Interviewer: The target is an NADPH-dependent FMN reductase from Parachlamydiales: MNSKPLIILGSSRKDGHTAKAIDTITGTSPLPFVDLSSLNMTYFDYDFENRADDFIPLMEKVVEHNPLILATPVYWYTMSAVMKTFLDRWSDLLTFRKDLGKKLKGKDLYLITSFGTSMPKGFEEPFIQTADYMGMHFRGCFYFYSGKDPDLMKENERRVKEFKALLKKNGVLSS

The starting design is a 70-residue minibinder: QGKNWSNVDFSDPEFQAAQRQSRAALDEAFEEGDPELAQQIRSLSIEDFIALAKTTTTYEEYKEALRRLQ

Backbone model:
Amino acid sequence: MNSKPLIILGSSRKDGHTAKAIDTITGTSPLPFVDLSSLNMTYFDYDFENRADDFIPLMEKVVEHNPLILATPVYWYTMSAVMKTFLDRWSDLLTFRKDLGKKLKGKDLYLITSFGTSMPKGFEEPFIQTADYMGMHFRGCFYFYSGKDPDLMKENERRVKEFKALLKKNGVLSS
Amino acid sequence: QGKNWSNVDFSDPEFQAAQRQSRAALDEAFEEGDPELAQQIRSLSIEDFIALAKTTTTYEEYKEALRRLQ
Repeated sequence: MNSKPLIILGSSRKDGHTAKAIDTITGTSPLPFVDLSSLNMTYFDYDFENRADDFIPLMEKVVEHNPLILATPVYWYTMSAVMKTFLDRWSDLLTFRKDLGKKLKGKDLYLITSFGTSMPKGFEEPFIQTADYMGMHFRGCFYFYSGKDPDLMKENERRVKEFKALLKKNGVLSS
Repeated sequence: QGKNWSNVDFSDPEFQAAQRQSRAALDEAFEEGDPELAQQIRSLSIEDFIALAKTTTTYEEYKEALRRLQ
């Protein structure tokens, strides 16, 4: 089975730190990519009155990809609001579109994040538990430091190398 | 209705360029405090989304092109 990765970006900041984090991993060989900021997508609705927005049509394409790479900055120790909205909408995939939810089973999930001050504690746990619940396999997170501390900036080189090696080992990136 | 994503290739350079330009335009709409412009951008068809990226370079060109779609 050939790898068909998809990067899903959920960021609301002009500075583009998470997009830069993606670029450090992909370099001159971009991966397939969707920016959630371009979606007409609202938060989860218990009455399902938003089912005609972009979420379901997007997910019909997203499920054709494996692995999925979620990219979000750290905002207030966790994912961005747009990424949280996206994941909350996965409830649609457990209710009126169970057919799409089933297609997530067995997929690999990776995470890319950017942080500007300190390493977030417990940042991966919501993603690990979401992956487990959907029958996916969480494989790891790339932490990109976007601040000005030179010691933390130096650590980026190691983190880039390690995450690229992980992706290459699993056939997501070519050599 | 949401966008018709059925024929989208997420690796297509034109699609990726359209996303970058849309992101830049949404950021500028936020800075200007213009939520109606942001909603117009998010409501574009896939075809218009790509076409704007092909035919505009600056944010002002992008805004003018959006206006003409009205």

Where do they meet?

Designer: The site runs along the target's strand from Phe33 to Asp35 and on to Ser37 and Ser38, flanked by a loop bearing Arg13 and Lys14 and a helix bearing Asp54, Pro57 and Leu58. All structures and binding effects here are computed, not measured.

Interviewer: The binder's Gln19, in its first helix, lies against the target's strand and hydrogen-bonds to the backbone of Phe33 and Asp35. Would leucine in place of Gln19 leave binding unaffected?

Designer: No, predicted binding drops sharply, and no reliable pose emerges. Leucine's side chain cannot hydrogen-bond, which probably matters beside an exposed backbone.

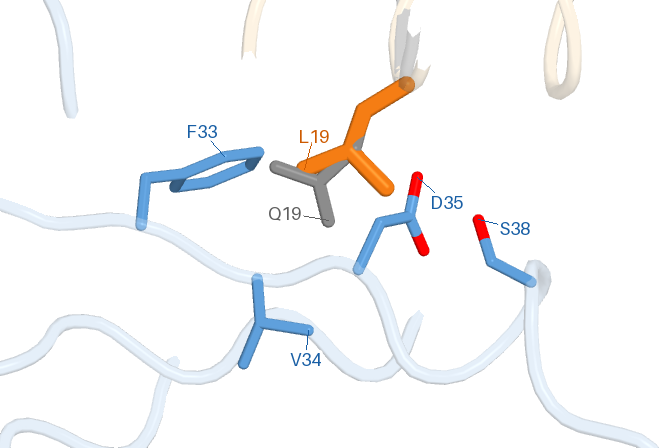
Leucine in place of Gln19 near the target's Phe33, Val34 and Asp35, with the old side chain gray, the new one orange and target residues blue. These views use one predicted model apiece and draw its polar contacts as dashes; only those that persist from model to model count as bonds in the text.

Interviewer: Further along that helix, Leu26 rests on the target's Ser37. Any penalty from lysine in place of Leu26?

Designer: None; the prediction is a bonus. Lysine forms a salt bridge with Asp35, hydrogen-bonds to Ser37 and lies against Arg13. A charged tip likely suits this polar patch better than a hydrocarbon. This becomes the running best.

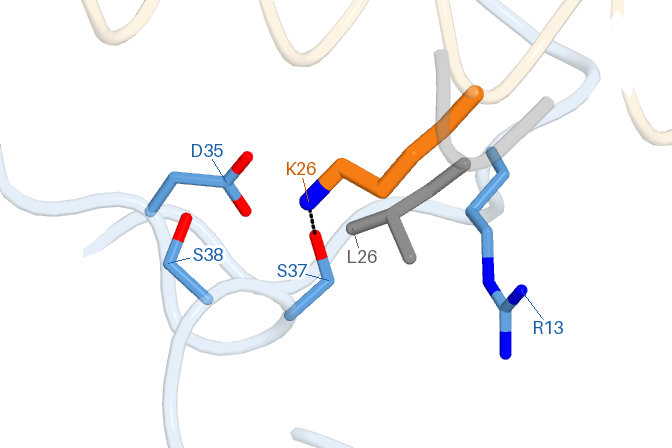
Lysine in place of Leu26, with the target's Arg13, Asp35, Ser37 and Ser38.

Interviewer: Lys3, in the binder's opening loop, only grazes the target's Ser38 and Asp54. How would you classify the effect of arginine in place of Lys3?

Designer: Essentially unchanged, as modelled. Arginine bonds to Ser38's backbone and forms a salt bridge with Asp54, but packing is lost elsewhere, perhaps offsetting that. Lysine stays.

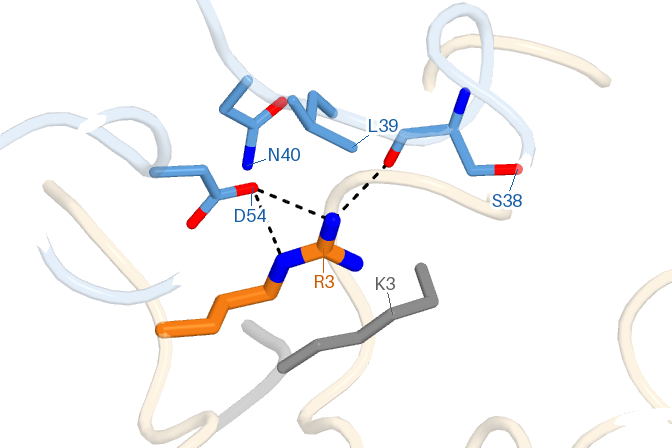
Arginine in place of Lys3, with the target's Ser38, Leu39, Asn40 and Asp54.

Interviewer: The binder's Arg23, in the first helix, packs against the target's Leu9, Phe33 and Asp35, hydrogen-bonds to Ser11 and pairs with Asp35's charge. Is binding indifferent to lysine in place of Arg23?

Designer: No, it is expected to fall. Lysine keeps the hydrogen bond and salt bridge but loses the packing, so arginine's broad, flat end seems to contribute more than charge.

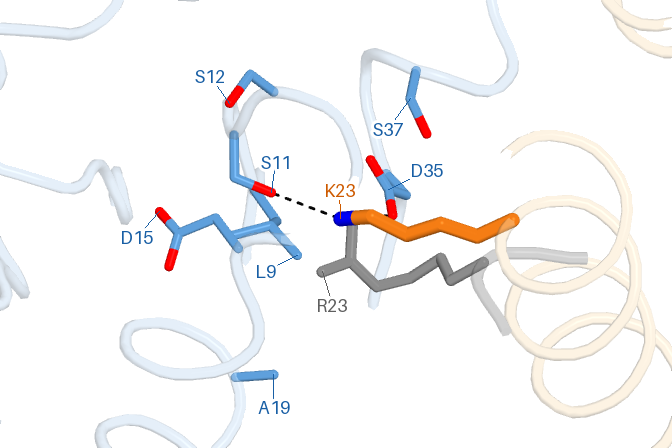
Lysine in place of Arg23, with target residues including Leu9, Ser11 and Asp35.

Interviewer: Arg42, in the binder's second helix, covers the target's Ser38, Leu39 and Asn40, close to the like charge of Arg13. Does alanine in place of Arg42 cost anything?

Designer: Yes, there is a predicted penalty. Alanine just brushes Ser38. The lost packing apparently outweighs any relief from repulsion.

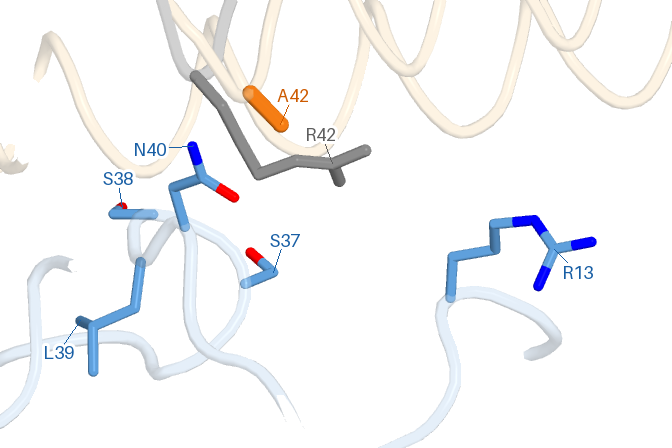
Alanine in place of Arg42, with the target's Arg13 and Ser37 through Asn40.

Interviewer: Glu31, in the binder's first helix, has only glancing contact with the target's Lys14. With serine in place of Glu31, is binding increased, decreased or unchanged?

Designer: Greatly decreased in the prediction, with no dependable pose. So faint a contact doesn't explain that. Glutamate may offer longer-range attraction, or support the helix better than serine.

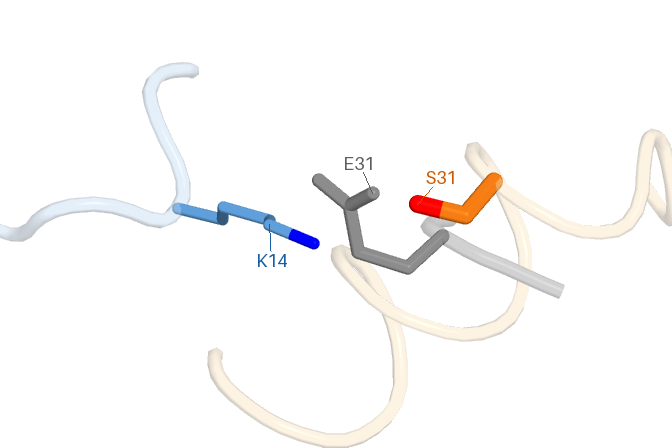
Serine in place of Glu31, with the target's Lys14.

Interviewer: Gln16, early in that helix, sits on the target's Pro32 and Phe33 and hydrogen-bonds to Phe33's backbone. Would phenylalanine in place of Gln16 leave binding as it is?

Designer: No, computed binding falls steeply, and the binder finds no convincing placement. The ring cannot replace the hydrogen bond and may be hard to accommodate.

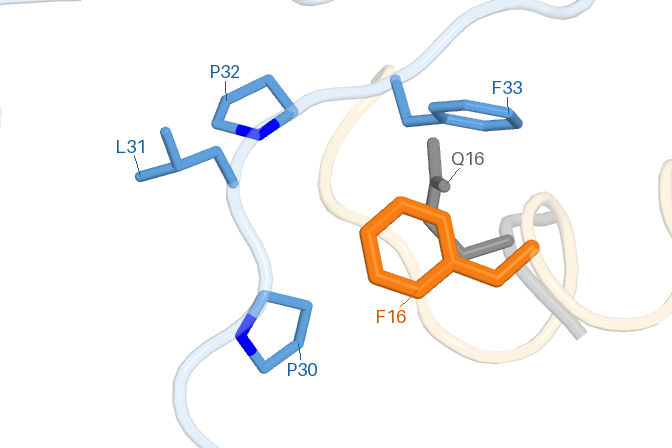
Phenylalanine in place of Gln16, with the target's Pro30 through Phe33.

Interviewer: Starting from those same glutamine contacts, any penalty from valine in place of Gln16?

Designer: Yes, a large predicted one. Valine scarcely reaches Phe33, and the binder's Arg23 loses its hold on Leu9 and Ser11. Since small and large hydrophobic residues both fare badly, the missing hydrogen bond is a likelier common cause than bulk.

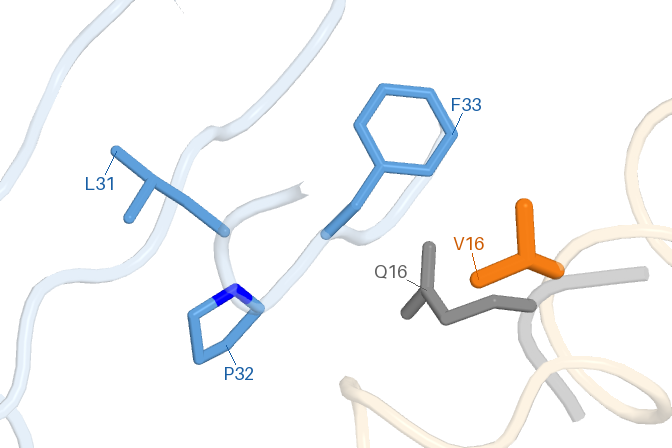
Valine in place of Gln16, with the target's Leu31, Pro32 and Phe33.

Interviewer: Trp5, in the binder's opening loop, touches the target's Val34, Ser38, Leu39, Pro57 and Leu58, and both packs against and hydrogen-bonds to Asp54. How do you classify tyrosine in place of Trp5?

Designer: Predicted binding is increased. Tyrosine itself touches less, keeping the packing on Leu39, Asp54, Pro57 and Leu58. But the binder's Gln1 gains a hydrogen bond to Asn40, and its Ser6 gains a backbone bond to Pro57 and contact with Glu60. The smaller ring may let the loop settle better. The running best now carries Tyr5 and Lys26.

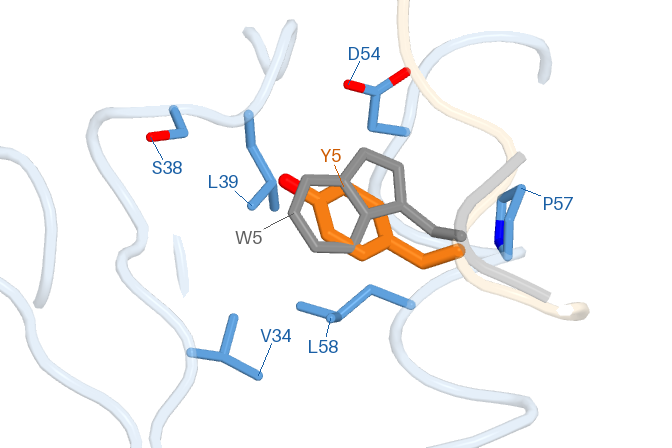
Tyrosine in place of Trp5, with target residues including Leu39, Asp54, Pro57 and Leu58.

Interviewer: Phe15, in the binder's first helix, only skims the target's Phe33. Is it true that valine in place of Phe15 would make no difference?

Designer: No, modelled binding weakens. Valine makes no lasting target contact, and the opening loop shifts, with Tyr5 losing Leu39 and Asp54. Phenylalanine may support the binder's own shape, though the contacts don't establish that.

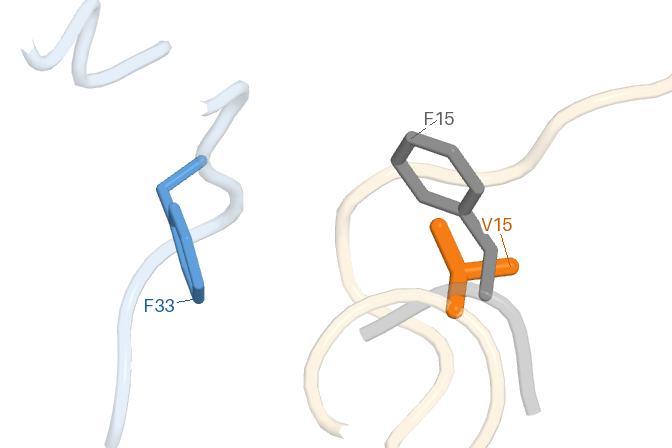
Valine in place of Phe15, with the target's Phe33.

Interviewer: In the running best, Lys3 hydrogen-bonds to the backbone of the target's Ser38, and through its own backbone to Asp54. Any cost to leucine in place of Lys3?

Designer: Yes, a heavy one is predicted. Leucine merely rests on Ser38, both bonds go, and the binder's Gln1 and Ser6 lose their new hydrogen bonds. Arginine was tolerated earlier, so a long, positive side chain probably helps secure this loop.

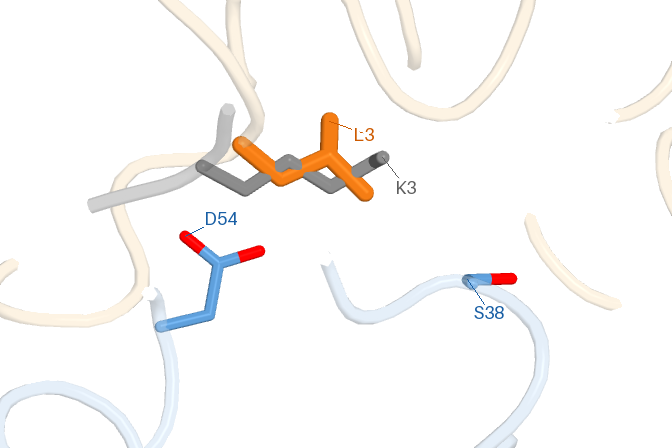
Leucine in place of Lys3, with the target's Ser38 and Asp54.

Interviewer: Ser22, midway along the binder's first helix, lightly touches the target's Asp35 and Ser38. Does alanine in place of Ser22 raise binding, lower it or leave it unchanged?

Designer: It lowers predicted binding greatly. Alanine has no persistent target contact, and the opening loop shifts again. The hydroxyl may suit these polar neighbours, but its slight contacts don't account for so large a loss.

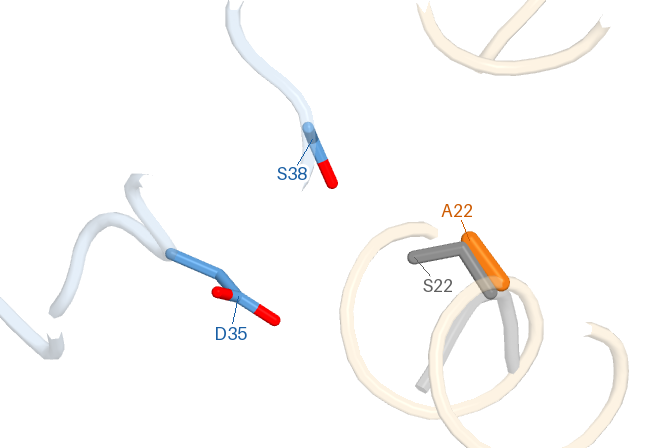
Alanine in place of Ser22, with the target's Asp35 and Ser38.

Interviewer: The binder's Gln19 still bonds to the backbone of the target's Phe33 and Asp35, while packing on Phe33 and Val34. Would histidine in place of Gln19 leave binding unaffected?

Designer: No, it is expected to drop. Histidine lies along the strand and keeps the bond to Asp35, but loses the one to Phe33. Its ring seems only a partial substitute for an amide that both donates and accepts hydrogen bonds.

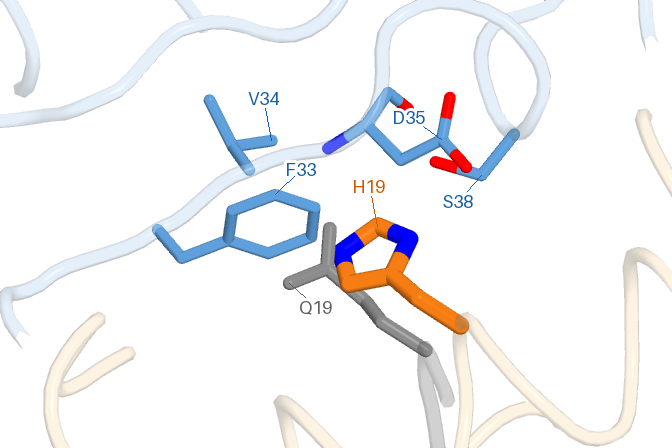
Histidine in place of Gln19, with the target's Phe33, Val34, Asp35 and Ser38.

Interviewer: And against that same bonded glutamine, any penalty from valine in place of Gln19?

Designer: Yes, a large one, as computed. Valine touches Phe33 and Asp35 but bonds to neither. Histidine suffers less than valine or leucine, which suggests that backbone hydrogen bonding is what this position supplies.

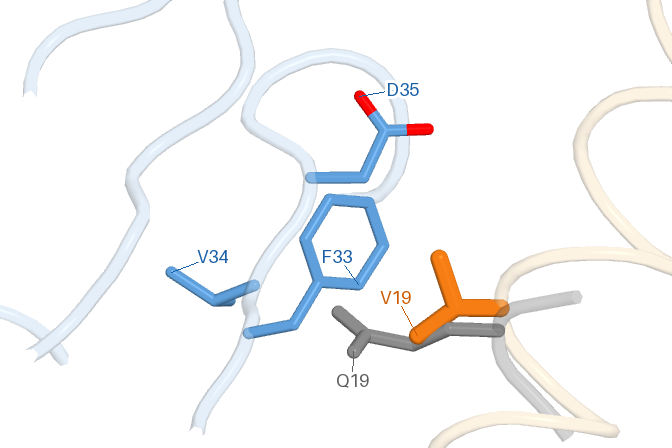
Valine in place of Gln19, with the target's Phe33, Val34 and Asp35.

Interviewer: Phe30, late in the binder's first helix, lies against the target's Arg13 and Lys14. How would you classify tryptophan in place of Phe30?

Designer: Predicted binding is about unchanged. Tryptophan keeps Arg13, while the binder's Arg23 and Ala24 take over contact with Lys14. Either aromatic ring seems to suit these long, positive side chains. Phenylalanine stays.

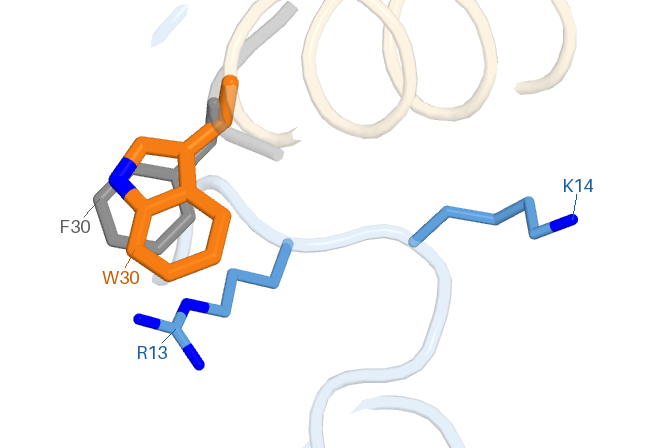
Tryptophan in place of Phe30, with the target's Arg13 and Lys14.

Interviewer: With that ring still on Arg13 and Lys14, would arginine in place of Phe30 leave binding untouched?

Designer: No, modelled binding drops sharply. The packing disappears and a positive charge lands beside Arg13, so repulsion probably compounds the loss of the ring.

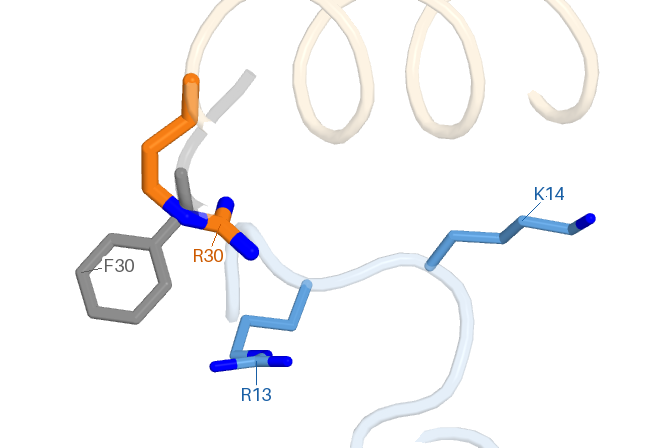
Arginine in place of Phe30, with the target's Arg13 and Lys14.

Interviewer: Which design is best overall?

Designer: The one with lysine in place of Leu26 and tyrosine in place of Trp5. It is predicted to bind far better than the start, with a confidently modelled interface. Its sequence is: QGKNYSNVDFSDPEFQAAQRQSRAAKDEAFEEGDPELAQQIRSLSIEDFIALAKTTTTYEEYKEALRRLQ

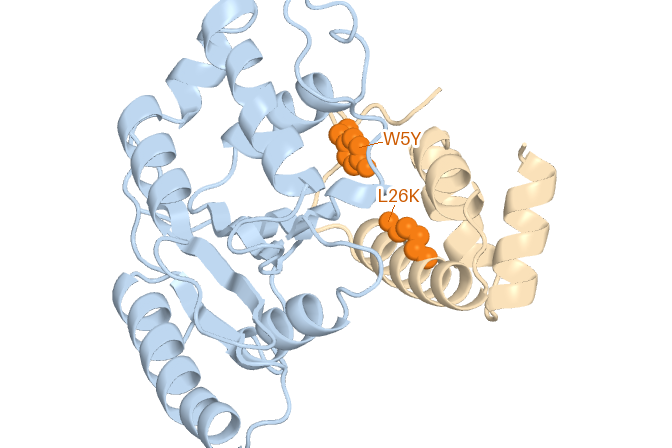
The whole final complex, target pale blue and binder pale orange, with the side chains that differ from the start as orange spheres.

Interviewer: So what does this target want from a binder?

Designer: The predictions favor glutamines at binder positions 16 and 19, bonding to the target strand's backbone, with Arg23 and Lys26 pairing with the target's Asp35. In the opening loop they favor lysine or arginine at 3 and tyrosine over tryptophan at 5. The binder's Phe10, never varied, lies against the target's Leu6, Val34, Leu58 and Val62. Position 30 suits an aromatic ring, and 42 a long side chain covering the target's Ser38 and Leu39.

They disfavor hydrophobic replacements at 3, 16 and 19, lysine at 23 and positive charge at 30. They also favor keeping the binder's Phe15, Ser22 and Glu31, where light contact with the target does not make a residue dispensable.